# Designing a nanobody against a lipocalin-like protein

The target was a lipocalin-like domain-containing protein from Pseudomonadota.

Target sequence, possibly one domain: MNTRALIALAAGLALAGGACAQAGCPAAADVAQQQLLGLWRAEFADGGAGATLLLEPHPEYPQSVRGAINRGGERALVAGDADSGEFTLEESVNGRNISAVWLGDVVEGSCGREIRGTWKAEGNPRTRAFVLRRQ

Starting nanobody, numbered sequentially: QVQLQESGGGLVQPGGSLRLSCAASGSIFKFSSMGWYRQPPGKQREWVATIFRHKWASYADSVKGRFAISRDNAKNTVYLQMNDLKPEDTAVYYCNAVDNRKQSWGQGTQVTVSS

This is the structural model for those sequences.
Amino acid sequence: MNTRALIALAAGLALAGGACAQAGCPAAADVAQQQLLGLWRAEFADGGAGATLLLEPHPEYPQSVRGAINRGGERALVAGDADSGEFTLEESVNGRNISAVWLGDVVEGSCGREIRGTWKAEGNPRTRAFVLRRQ
Amino acid sequence: QVQLQESGGGLVQPGGSLRLSCAASGSIFKFSSMGWYRQPPGKQREWVATIFRHKWASYADSVKGRFAISRDNAKNTVYLQMNDLKPEDTAVYYCNAVDNRKQSWGQGTQVTVSS
């Protein structure tokens, strides 16, 4: 418990369902590393094979996550973060170069459990819309 | 406000090398990505390379295998090593940084590849 919890004594913020009042249901803008950890499922609007992400704390960057993705049997490393409601996740098959990028927004009212955006493979200008859901 | 300043441009013969630097006036740790764009004479600005906070990188096809981007968070600097330079690499090179989808830009440094 840090001193910021004492400052959040302003009862008005509890009416907004703010992150201070419900640590397990943050507003989209307050989603950070802690809310990203664990297992996620992605579905693509084009009907292609979905993906499973497993995210853990990044060992070097305390606000970031890293992990692995499996998309239809294709595996890659991932790293990324959420800040101010914006989600970015990068894929790399070799741990040095980007193989794909996810850009999304945390859905307001989802308690940090739903992210929507676009996925783009390196070298391919076409994007694929996704919905990413915490499991 | 963080300012970005490019350096290291100049005139070089085809096949030569240059290393561009982009120094930031403050910490670059908070940027999710930094990168380089270039504007050839009479053409639109085009993307060259991007490096992310965790040091993974992406390159435009036209520079893959010849250019290498790197970042040094302790020095608040991003580098672009350009090898095997060609006349078509002639451009003003701009440093770019991204924070919450807001972009910051340097003023550019001229690279000219000519015999």
């Amino acid at each position: 418990m840090n001193t910021r919890a004492l400052i959040a004594l302003a009862a008005g913020l509890a009416l907004a369902g703010g992150a201070c009042a419900q640590a397990g249901c943050p507003a989209a803008a307050d989603v950070a590393q802690q809310q990203l950890l664990g297992l996620w499922r992605a579905e693509f609007a084009d009907g292609g094979a979905g993906a499973t992400l497993l995210l853990e704390p990044h060992p070097e960057y305390p606000q970031s996550v890293r992990g692995a993705i499996n998309r239809g049997g294709e595996r890659a490393l991932v790293a990324g973060d959420a800040d101010s409601g914006e989600f970015t996740l990068e894929e790399s098959v070799n741990g040095r170069n980007i193989s794909a990028v996810w850009l999304g927004d945390v859905v307001e009212g989802s308690c940090g459990r739903e992210i929507r955006g676009t996925w783009k493979a390196e070298g391919n200008p076409r994007t694929r819309a996704f919905v990413l859901r915490r499991q | 406000q963080v300012q970005l300043q490019e350096s290291g441009g100049g005139l070089v013969q085809p096949g030569g090398s240059l290393r561009l630097s982009c120094a930031a006036s403050g910490s670059i740790f908070k940027f999710s990505s930094m990168g380089w764009y270039r504007q050839p004479p009479g053409k639109q600005r085009e993307w060259v390379a991007t490096i992310f906070r965790h040091k993974w990188a992406s390159y435009a096809d036209s520079v893959k295998g010849r250019f290498a981007i790197s970042r040094d968070n302790a020095k608040n600097t991003v580098y672009l090593q350009m090898n095997d330079l060609k006349p078509e690499d002639t451009a003003v090179y701009y440093c770019n940084a991204v924070d919450n989808r807001k972009q910051s830009w340097g003023q550019g440094t001229q690279v000219t590849v000519s015999s």

All structures and outcomes here come from prediction, and no affinity was measured.

## 1. Candidate p.Asn100Asp

The mutation p.Asn100Asp in CDR3 came out behind the starting design in the prediction. The binder's Asn100 had rested against the target's Glu86, and with aspartate the model could not place the nanobody reliably. Aspartate is similar in size but negatively charged, so repulsion from Glu86 was a likely cause.

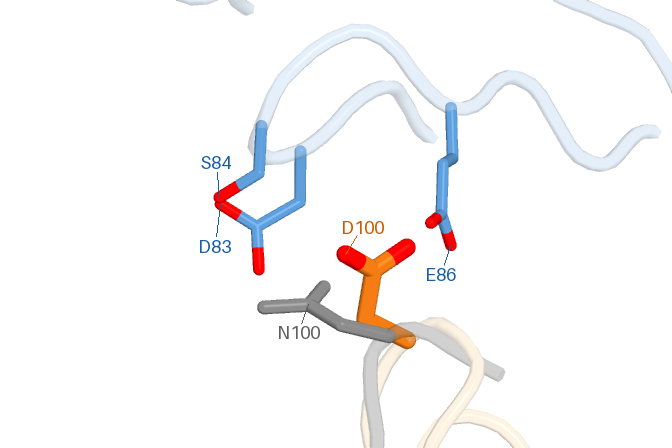
p.Asn100Asp overlaid on the earlier pose near Asp83, Ser84 and Glu86, with the old side chain gray, the new one orange and target residues blue. Here and below, any dashes link polar atoms that lie close in one sampled model; a bond that most other predictions lack is treated as absent in the text.

## 2. Candidate p.Arg53Ile

With p.Arg53Ile in CDR2, predicted binding was weaker than at the start. The binder's Arg53 had formed a salt bridge with Asp81 on a target strand, whereas the mutant had no dependable pose. Isoleucine cannot pair with a carboxylate, which suggested that the positive charge mattered.

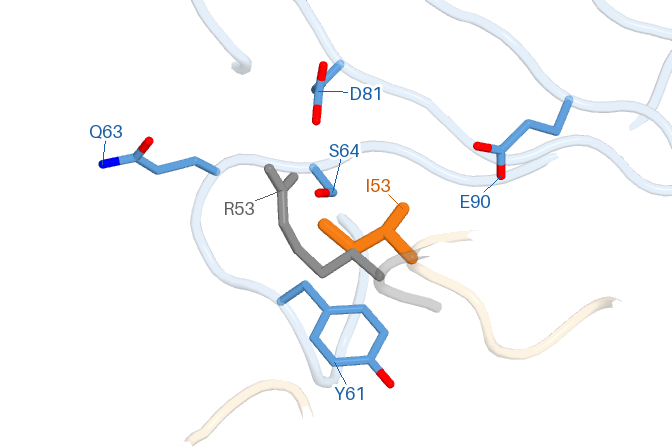
p.Arg53Ile with the target's Tyr61, Asp81 and Glu90.

## 3. Candidate p.Arg101Glu

The CDR3 mutation p.Arg101Glu made the nanobody far less likely to bind, by the model. Its Arg101 had formed salt bridges with the target's Glu86 and Asp105. Reversing the charge probably turned attraction into repulsion, and no convincing complex emerged.

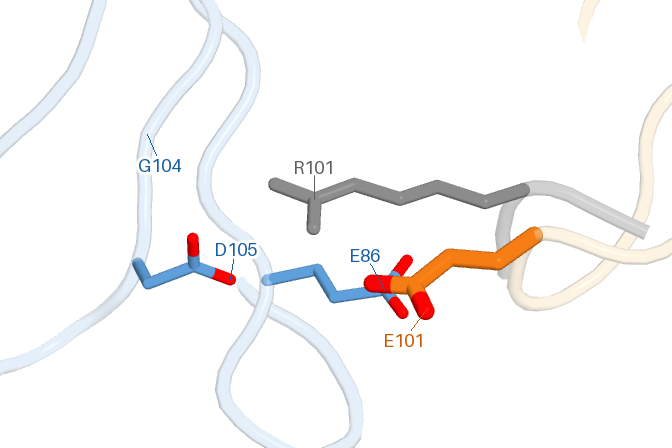
p.Arg101Glu overlaid on the earlier pose near the target's Glu86 and Asp105.

## 4. Candidate p.Trp56Gln

Predicted affinity was much lower after p.Trp56Gln in CDR2. The binder's Trp56 had covered a broad target patch, comprising Leu77 to Ala79, Glu90 to Ser92, Gly95, Arg96 and Ile98, and had hydrogen-bonded to the Gly95 backbone. Flexible, polar glutamine presumably could not replace that flat ring surface, and the pose became uncertain.

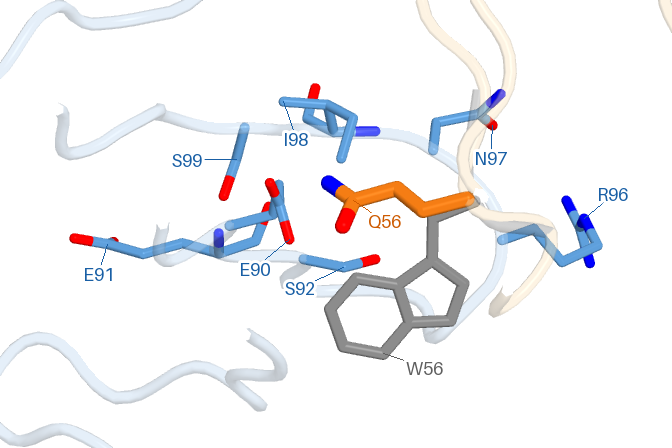
p.Trp56Gln overlaid on the earlier pose near the target's Glu90, Ser92, Arg96 and Ile98.

## 5. Candidate p.Ser58Tyr

The candidate carrying p.Ser58Tyr in CDR2 fell far behind in the prediction. The binder's Ser58 had hydrogen-bonded to Glu122 in a target loop. Tyrosine also has a hydroxyl, but holds it at the end of a bulky ring that may not have fitted. The model settled on no reliable arrangement, and the starting design remained the best design so far.

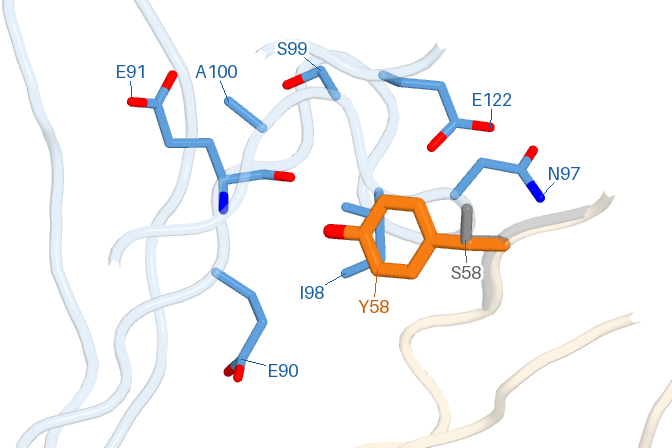
p.Ser58Tyr overlaid on the earlier pose near the target's Ile98 and Glu122.

## 6. Candidate p.Trp56Phe

With p.Trp56Phe, predicted binding was much stronger, and this became the best design so far. The binder's Phe56 kept contact with the target's Glu90, Ser92, Gly95, Arg96 and Ile98, but gave up Leu77 to Ala79, Glu91 and the Gly95 hydrogen bond.

Elsewhere, the backbones of binder residues Arg53 and His54 gained hydrogen bonds to the target's Glu90, and the binder's Ser58 settled against Glu122. The smaller ring may have let CDR2 seat better while retaining the aromatic face that glutamine lacked.

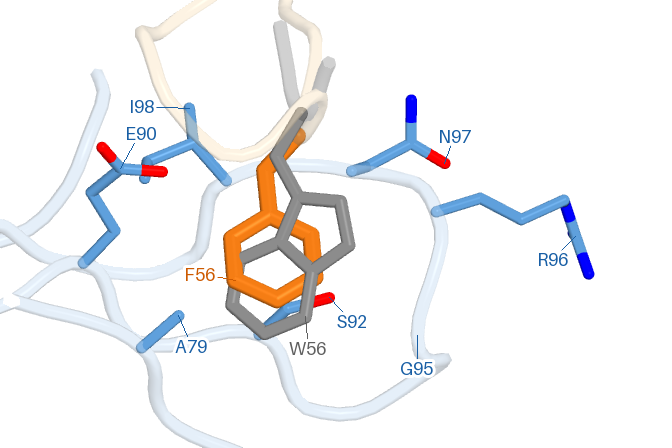
p.Trp56Phe with the target's Glu90, Ser92, Gly95, Arg96 and Ile98.

## 7. Candidate p.Phe56Tyr and p.Tyr59Leu

Together, the CDR2 mutations p.Phe56Tyr and p.Tyr59Leu left predicted affinity about level with the best design so far, and neither was kept. The binder's Tyr56 occupied the same patch as phenylalanine and also reached the target's Glu91. The binder's Tyr59 had only grazed the target's Asn97, and leucine made no lasting contact. A hydrogen bond also appeared between the binder's His54 and the target's Asp81. Tyrosine seemed tolerated at 56, although the two mutations could have offset each other.

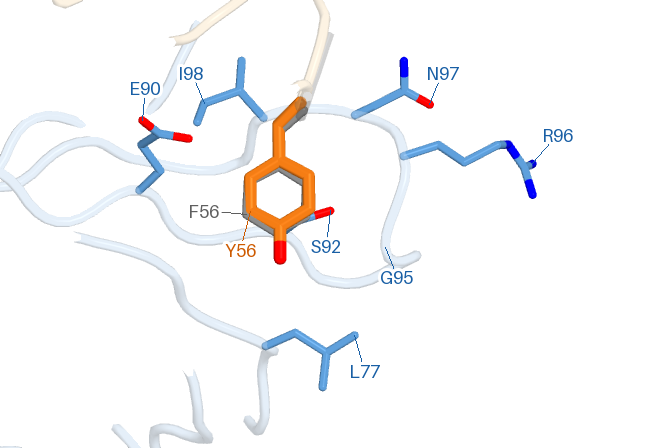
p.Phe56Tyr with the target's Glu90, Ser92, Arg96 and Ile98.

## 8. Candidate p.Phe52Leu and p.Arg53Lys

Combining p.Phe52Leu and p.Arg53Lys in CDR2 raised predicted affinity, giving a new best design so far. The binder's Leu52 stayed against the target's Glu90 and Ile98 but lost phenylalanine's contact with Val101. Its Lys53 preserved both the Asp81 salt bridge and the backbone hydrogen bond to Glu90.

The binder's Phe56 now reached the target's Glu91, and its Ser58 reached Ile98. Slimmer side chains may have allowed a closer fit, but neither mutation could be credited alone.

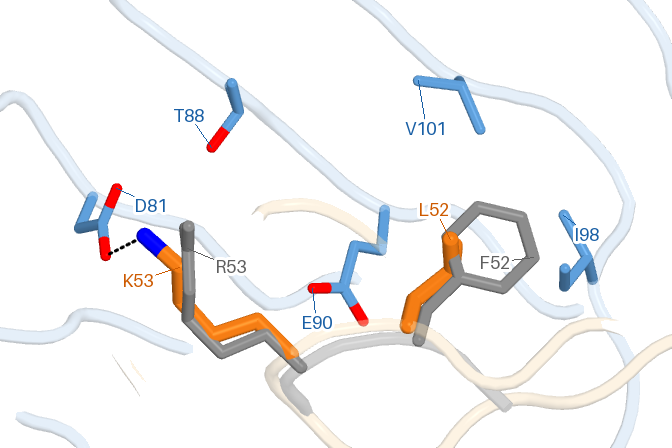
p.Phe52Leu and p.Arg53Lys with the target's Asp81, Glu90, Ile98 and Val101.

## 9. Candidate p.His54Arg

By the model, p.His54Arg in CDR2 left the nanobody much less likely to bind than the best design so far. The binder's His54 had nestled among the target's Tyr61, Ser64, Ala79, Gly80 and Glu90, hydrogen-bonding to Ser64 and Glu90. Arginine yielded no trustworthy pose despite the nearby acids, so a ring's shape probably mattered more here than positive charge.

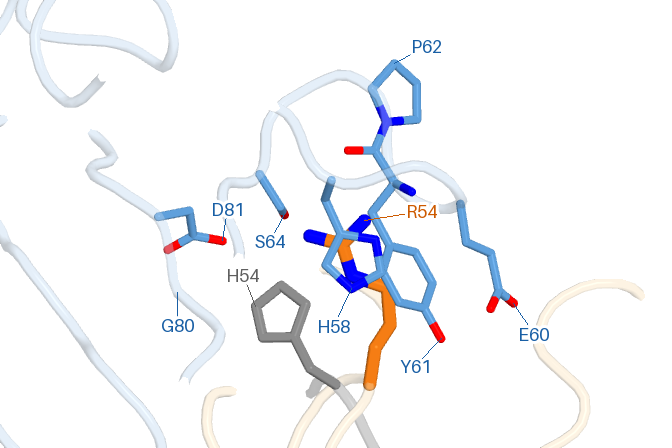
p.His54Arg overlaid on the earlier pose near the target's Tyr61, Ser64, Gly80 and Asp81.

## 10. Candidate p.Ala57Val

The CDR2 mutation p.Ala57Val came out ahead in the prediction and was carried into the best design so far. The binder's Ala57 had made backbone-to-backbone hydrogen bonds with the target's Arg96 and Ile98, and its backbone also bonded to Asn97. Valine kept all of these and added side-chain contact with Arg96. That packing may have helped, as may valine's preference for an extended backbone.

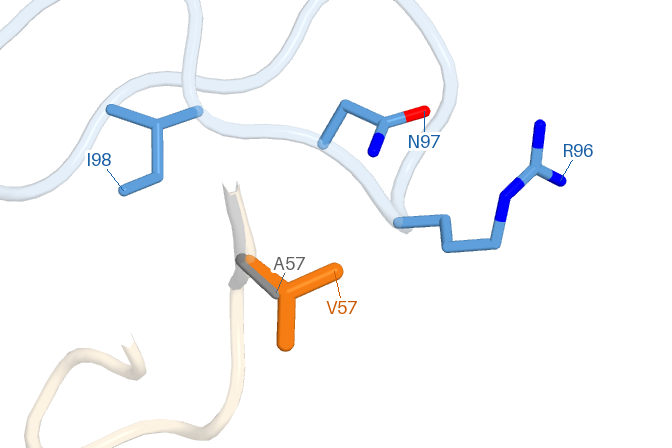
p.Ala57Val with the target's Arg96, Asn97 and Ile98.

## 11. Candidate p.Ser32His and p.Ser58Pro

Predicted binding was far weaker with p.Ser32His in CDR1 and p.Ser58Pro in CDR2. The binder's Ser32 had merely brushed the target's Thr88, while its Ser58 had touched Ile98 and hydrogen-bonded to Glu122. The mutant could not be placed with confidence. Proline lacks a hydroxyl and might have distorted the neighboring backbone pairing, but its effect was not separated from that of histidine.

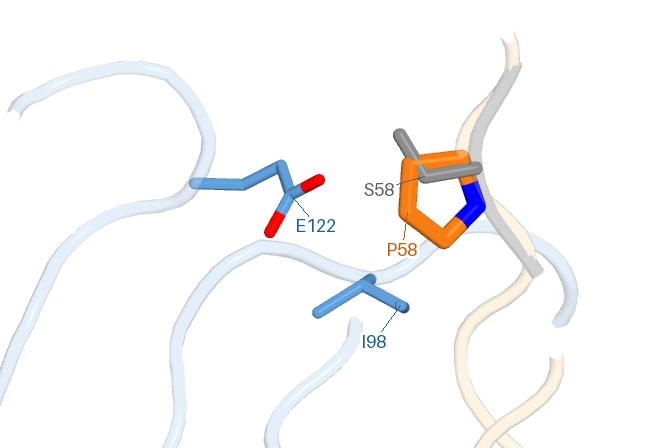
p.Ser58Pro overlaid on the earlier pose near the target's Ile98 and Glu122.

## 12. Candidate p.Ser32Tyr

The mutation p.Ser32Tyr left the nanobody about as likely to bind, by the model, and was not retained. Where serine had scarcely met the target's Thr88, tyrosine lay against Thr88, Val101 and Leu103. There was evidently room for a ring, but the contacts did not explain why the added packing brought no gain.

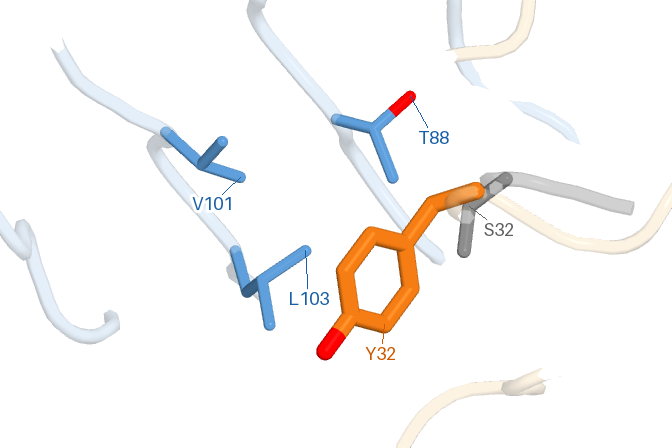
p.Ser32Tyr with the target's Thr88, Val101 and Leu103.

## 13. Candidate p.Asn100Ile

After p.Asn100Ile, predicted affinity was essentially unchanged, so asparagine stayed. Isoleucine leaned on the target's Glu86 just as asparagine had. This suggested that binder position 100 did not need a polar group, and that aspartate had suffered for its charge.

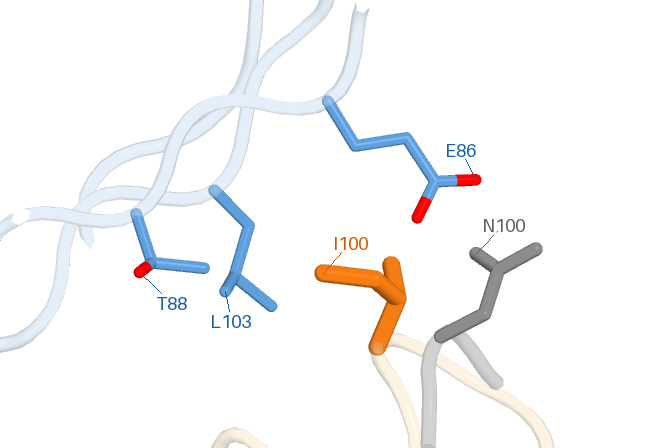
p.Asn100Ile with the target's Glu86, Thr88 and Leu103.

## 14. Candidate p.Lys30Arg and p.His54Tyr

The pair p.Lys30Arg in CDR1 and p.His54Tyr in CDR2 roughly tied with the best design so far in the prediction and was set aside. Neither residue at binder position 30 engaged the target consistently.

The binder's Tyr54 kept histidine's neighbors, the Ser64 hydrogen bond and the backbone bond to Glu90, and also reached the target's His58. It traded the side-chain bond to Glu90 for bonds to Asp81 and the Gly80 backbone. Another ring able to hydrogen-bond thus appeared to suit the site.

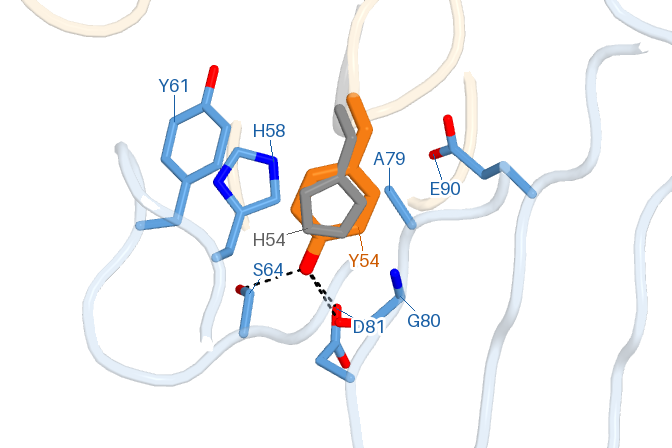
p.His54Tyr with the target's His58, Ser64, Gly80, Asp81 and Glu90.

## 15. Candidate p.Asn100Val

Predicted binding held about steady with p.Asn100Val, which was not adopted. Valine only skimmed the target's Glu86, Thr88 and Leu103. Loosening asparagine's contact with Glu86 made little difference, so that contact probably contributed little.

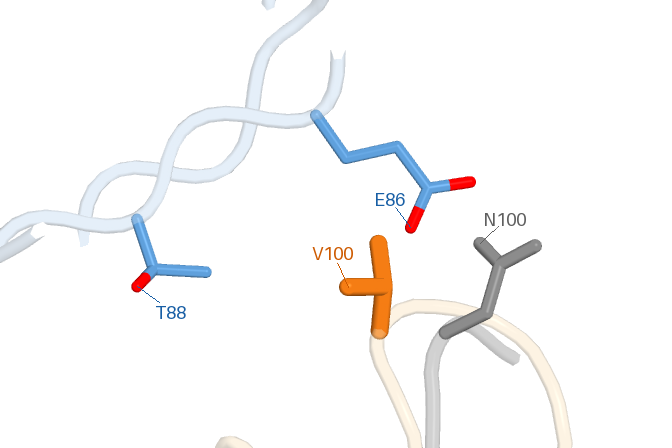
p.Asn100Val with the target's Glu86 and Thr88.

## 16. Candidate p.His54Trp and p.Phe56Ile

With p.His54Trp and p.Phe56Ile, the candidate came out far behind in the prediction. The binder's His54 had hydrogen-bonded to the target's Ser64 and Glu90, and its Phe56 had spanned the patch from Glu90 to Ile98. No credible pose survived their replacement. Tryptophan may have been too bulky at 54, isoleucine may have lacked the flat face favored at 56, or both.

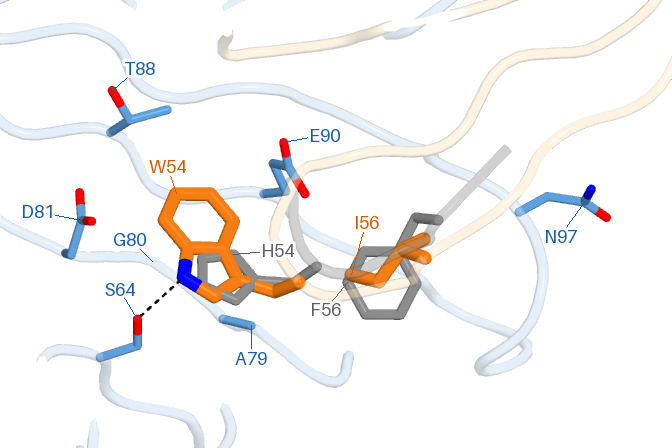
p.His54Trp and p.Phe56Ile overlaid on the earlier pose near the target's Ser64, Ala79, Glu90 and Asn97.

## The final design and what this target favors

Candidate 10 was the best overall, carrying p.Phe52Leu, p.Arg53Lys, p.Trp56Phe and p.Ala57Val. Its interface was confidently modelled, and its predicted binding was much stronger than at the start.

Final sequence: QVQLQESGGGLVQPGGSLRLSCAASGSIFKFSSMGWYRQPPGKQREWVATILKHKFVSYADSVKGRFAISRDNAKNTVYLQMNDLKPEDTAVYYCNAVDNRKQSWGQGTQVTVSS

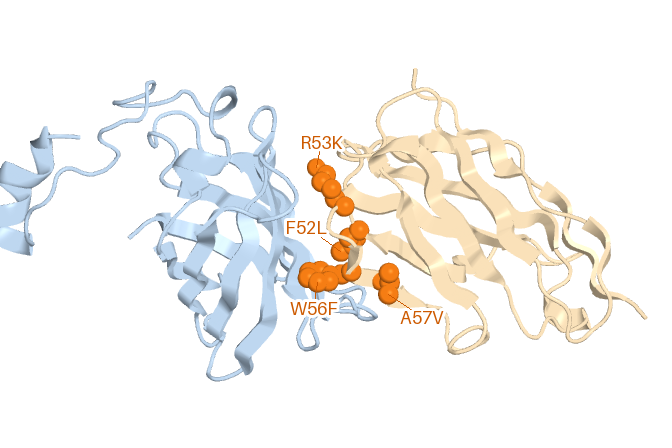
The final complex, with the target pale blue, the binder pale orange and side chains that differ from the start as orange spheres.

The predictions favored an interface carried by the binder's CDR2. Leucine served at 52, meeting the target's Glu90, Ile98 and, in the final model, Val101. Position 53 called for a positive charge facing Asp81, and 54 for a hydrogen-bonding ring, histidine or probably tyrosine, beside Ser64 and Glu90. Position 56 did best with a single aromatic ring against Ser92, Arg96 and Ile98. Valine suited 57, where the backbone paired with the target's Arg96 to Ile98 loop, and small, polar serine suited 58 beside Glu122.

The predictions argued against acidic residues at binder positions 100 and 101 near the target's Glu86, and against isoleucine at 53, arginine at 54, glutamine at 56 and tyrosine at 58. Proline at 58, tryptophan at 54 and isoleucine at 56 were suspect, though each appeared only alongside another mutation. Tyrosine at 32 and hydrophobic residues at 100 were tolerated but offered no predicted advantage.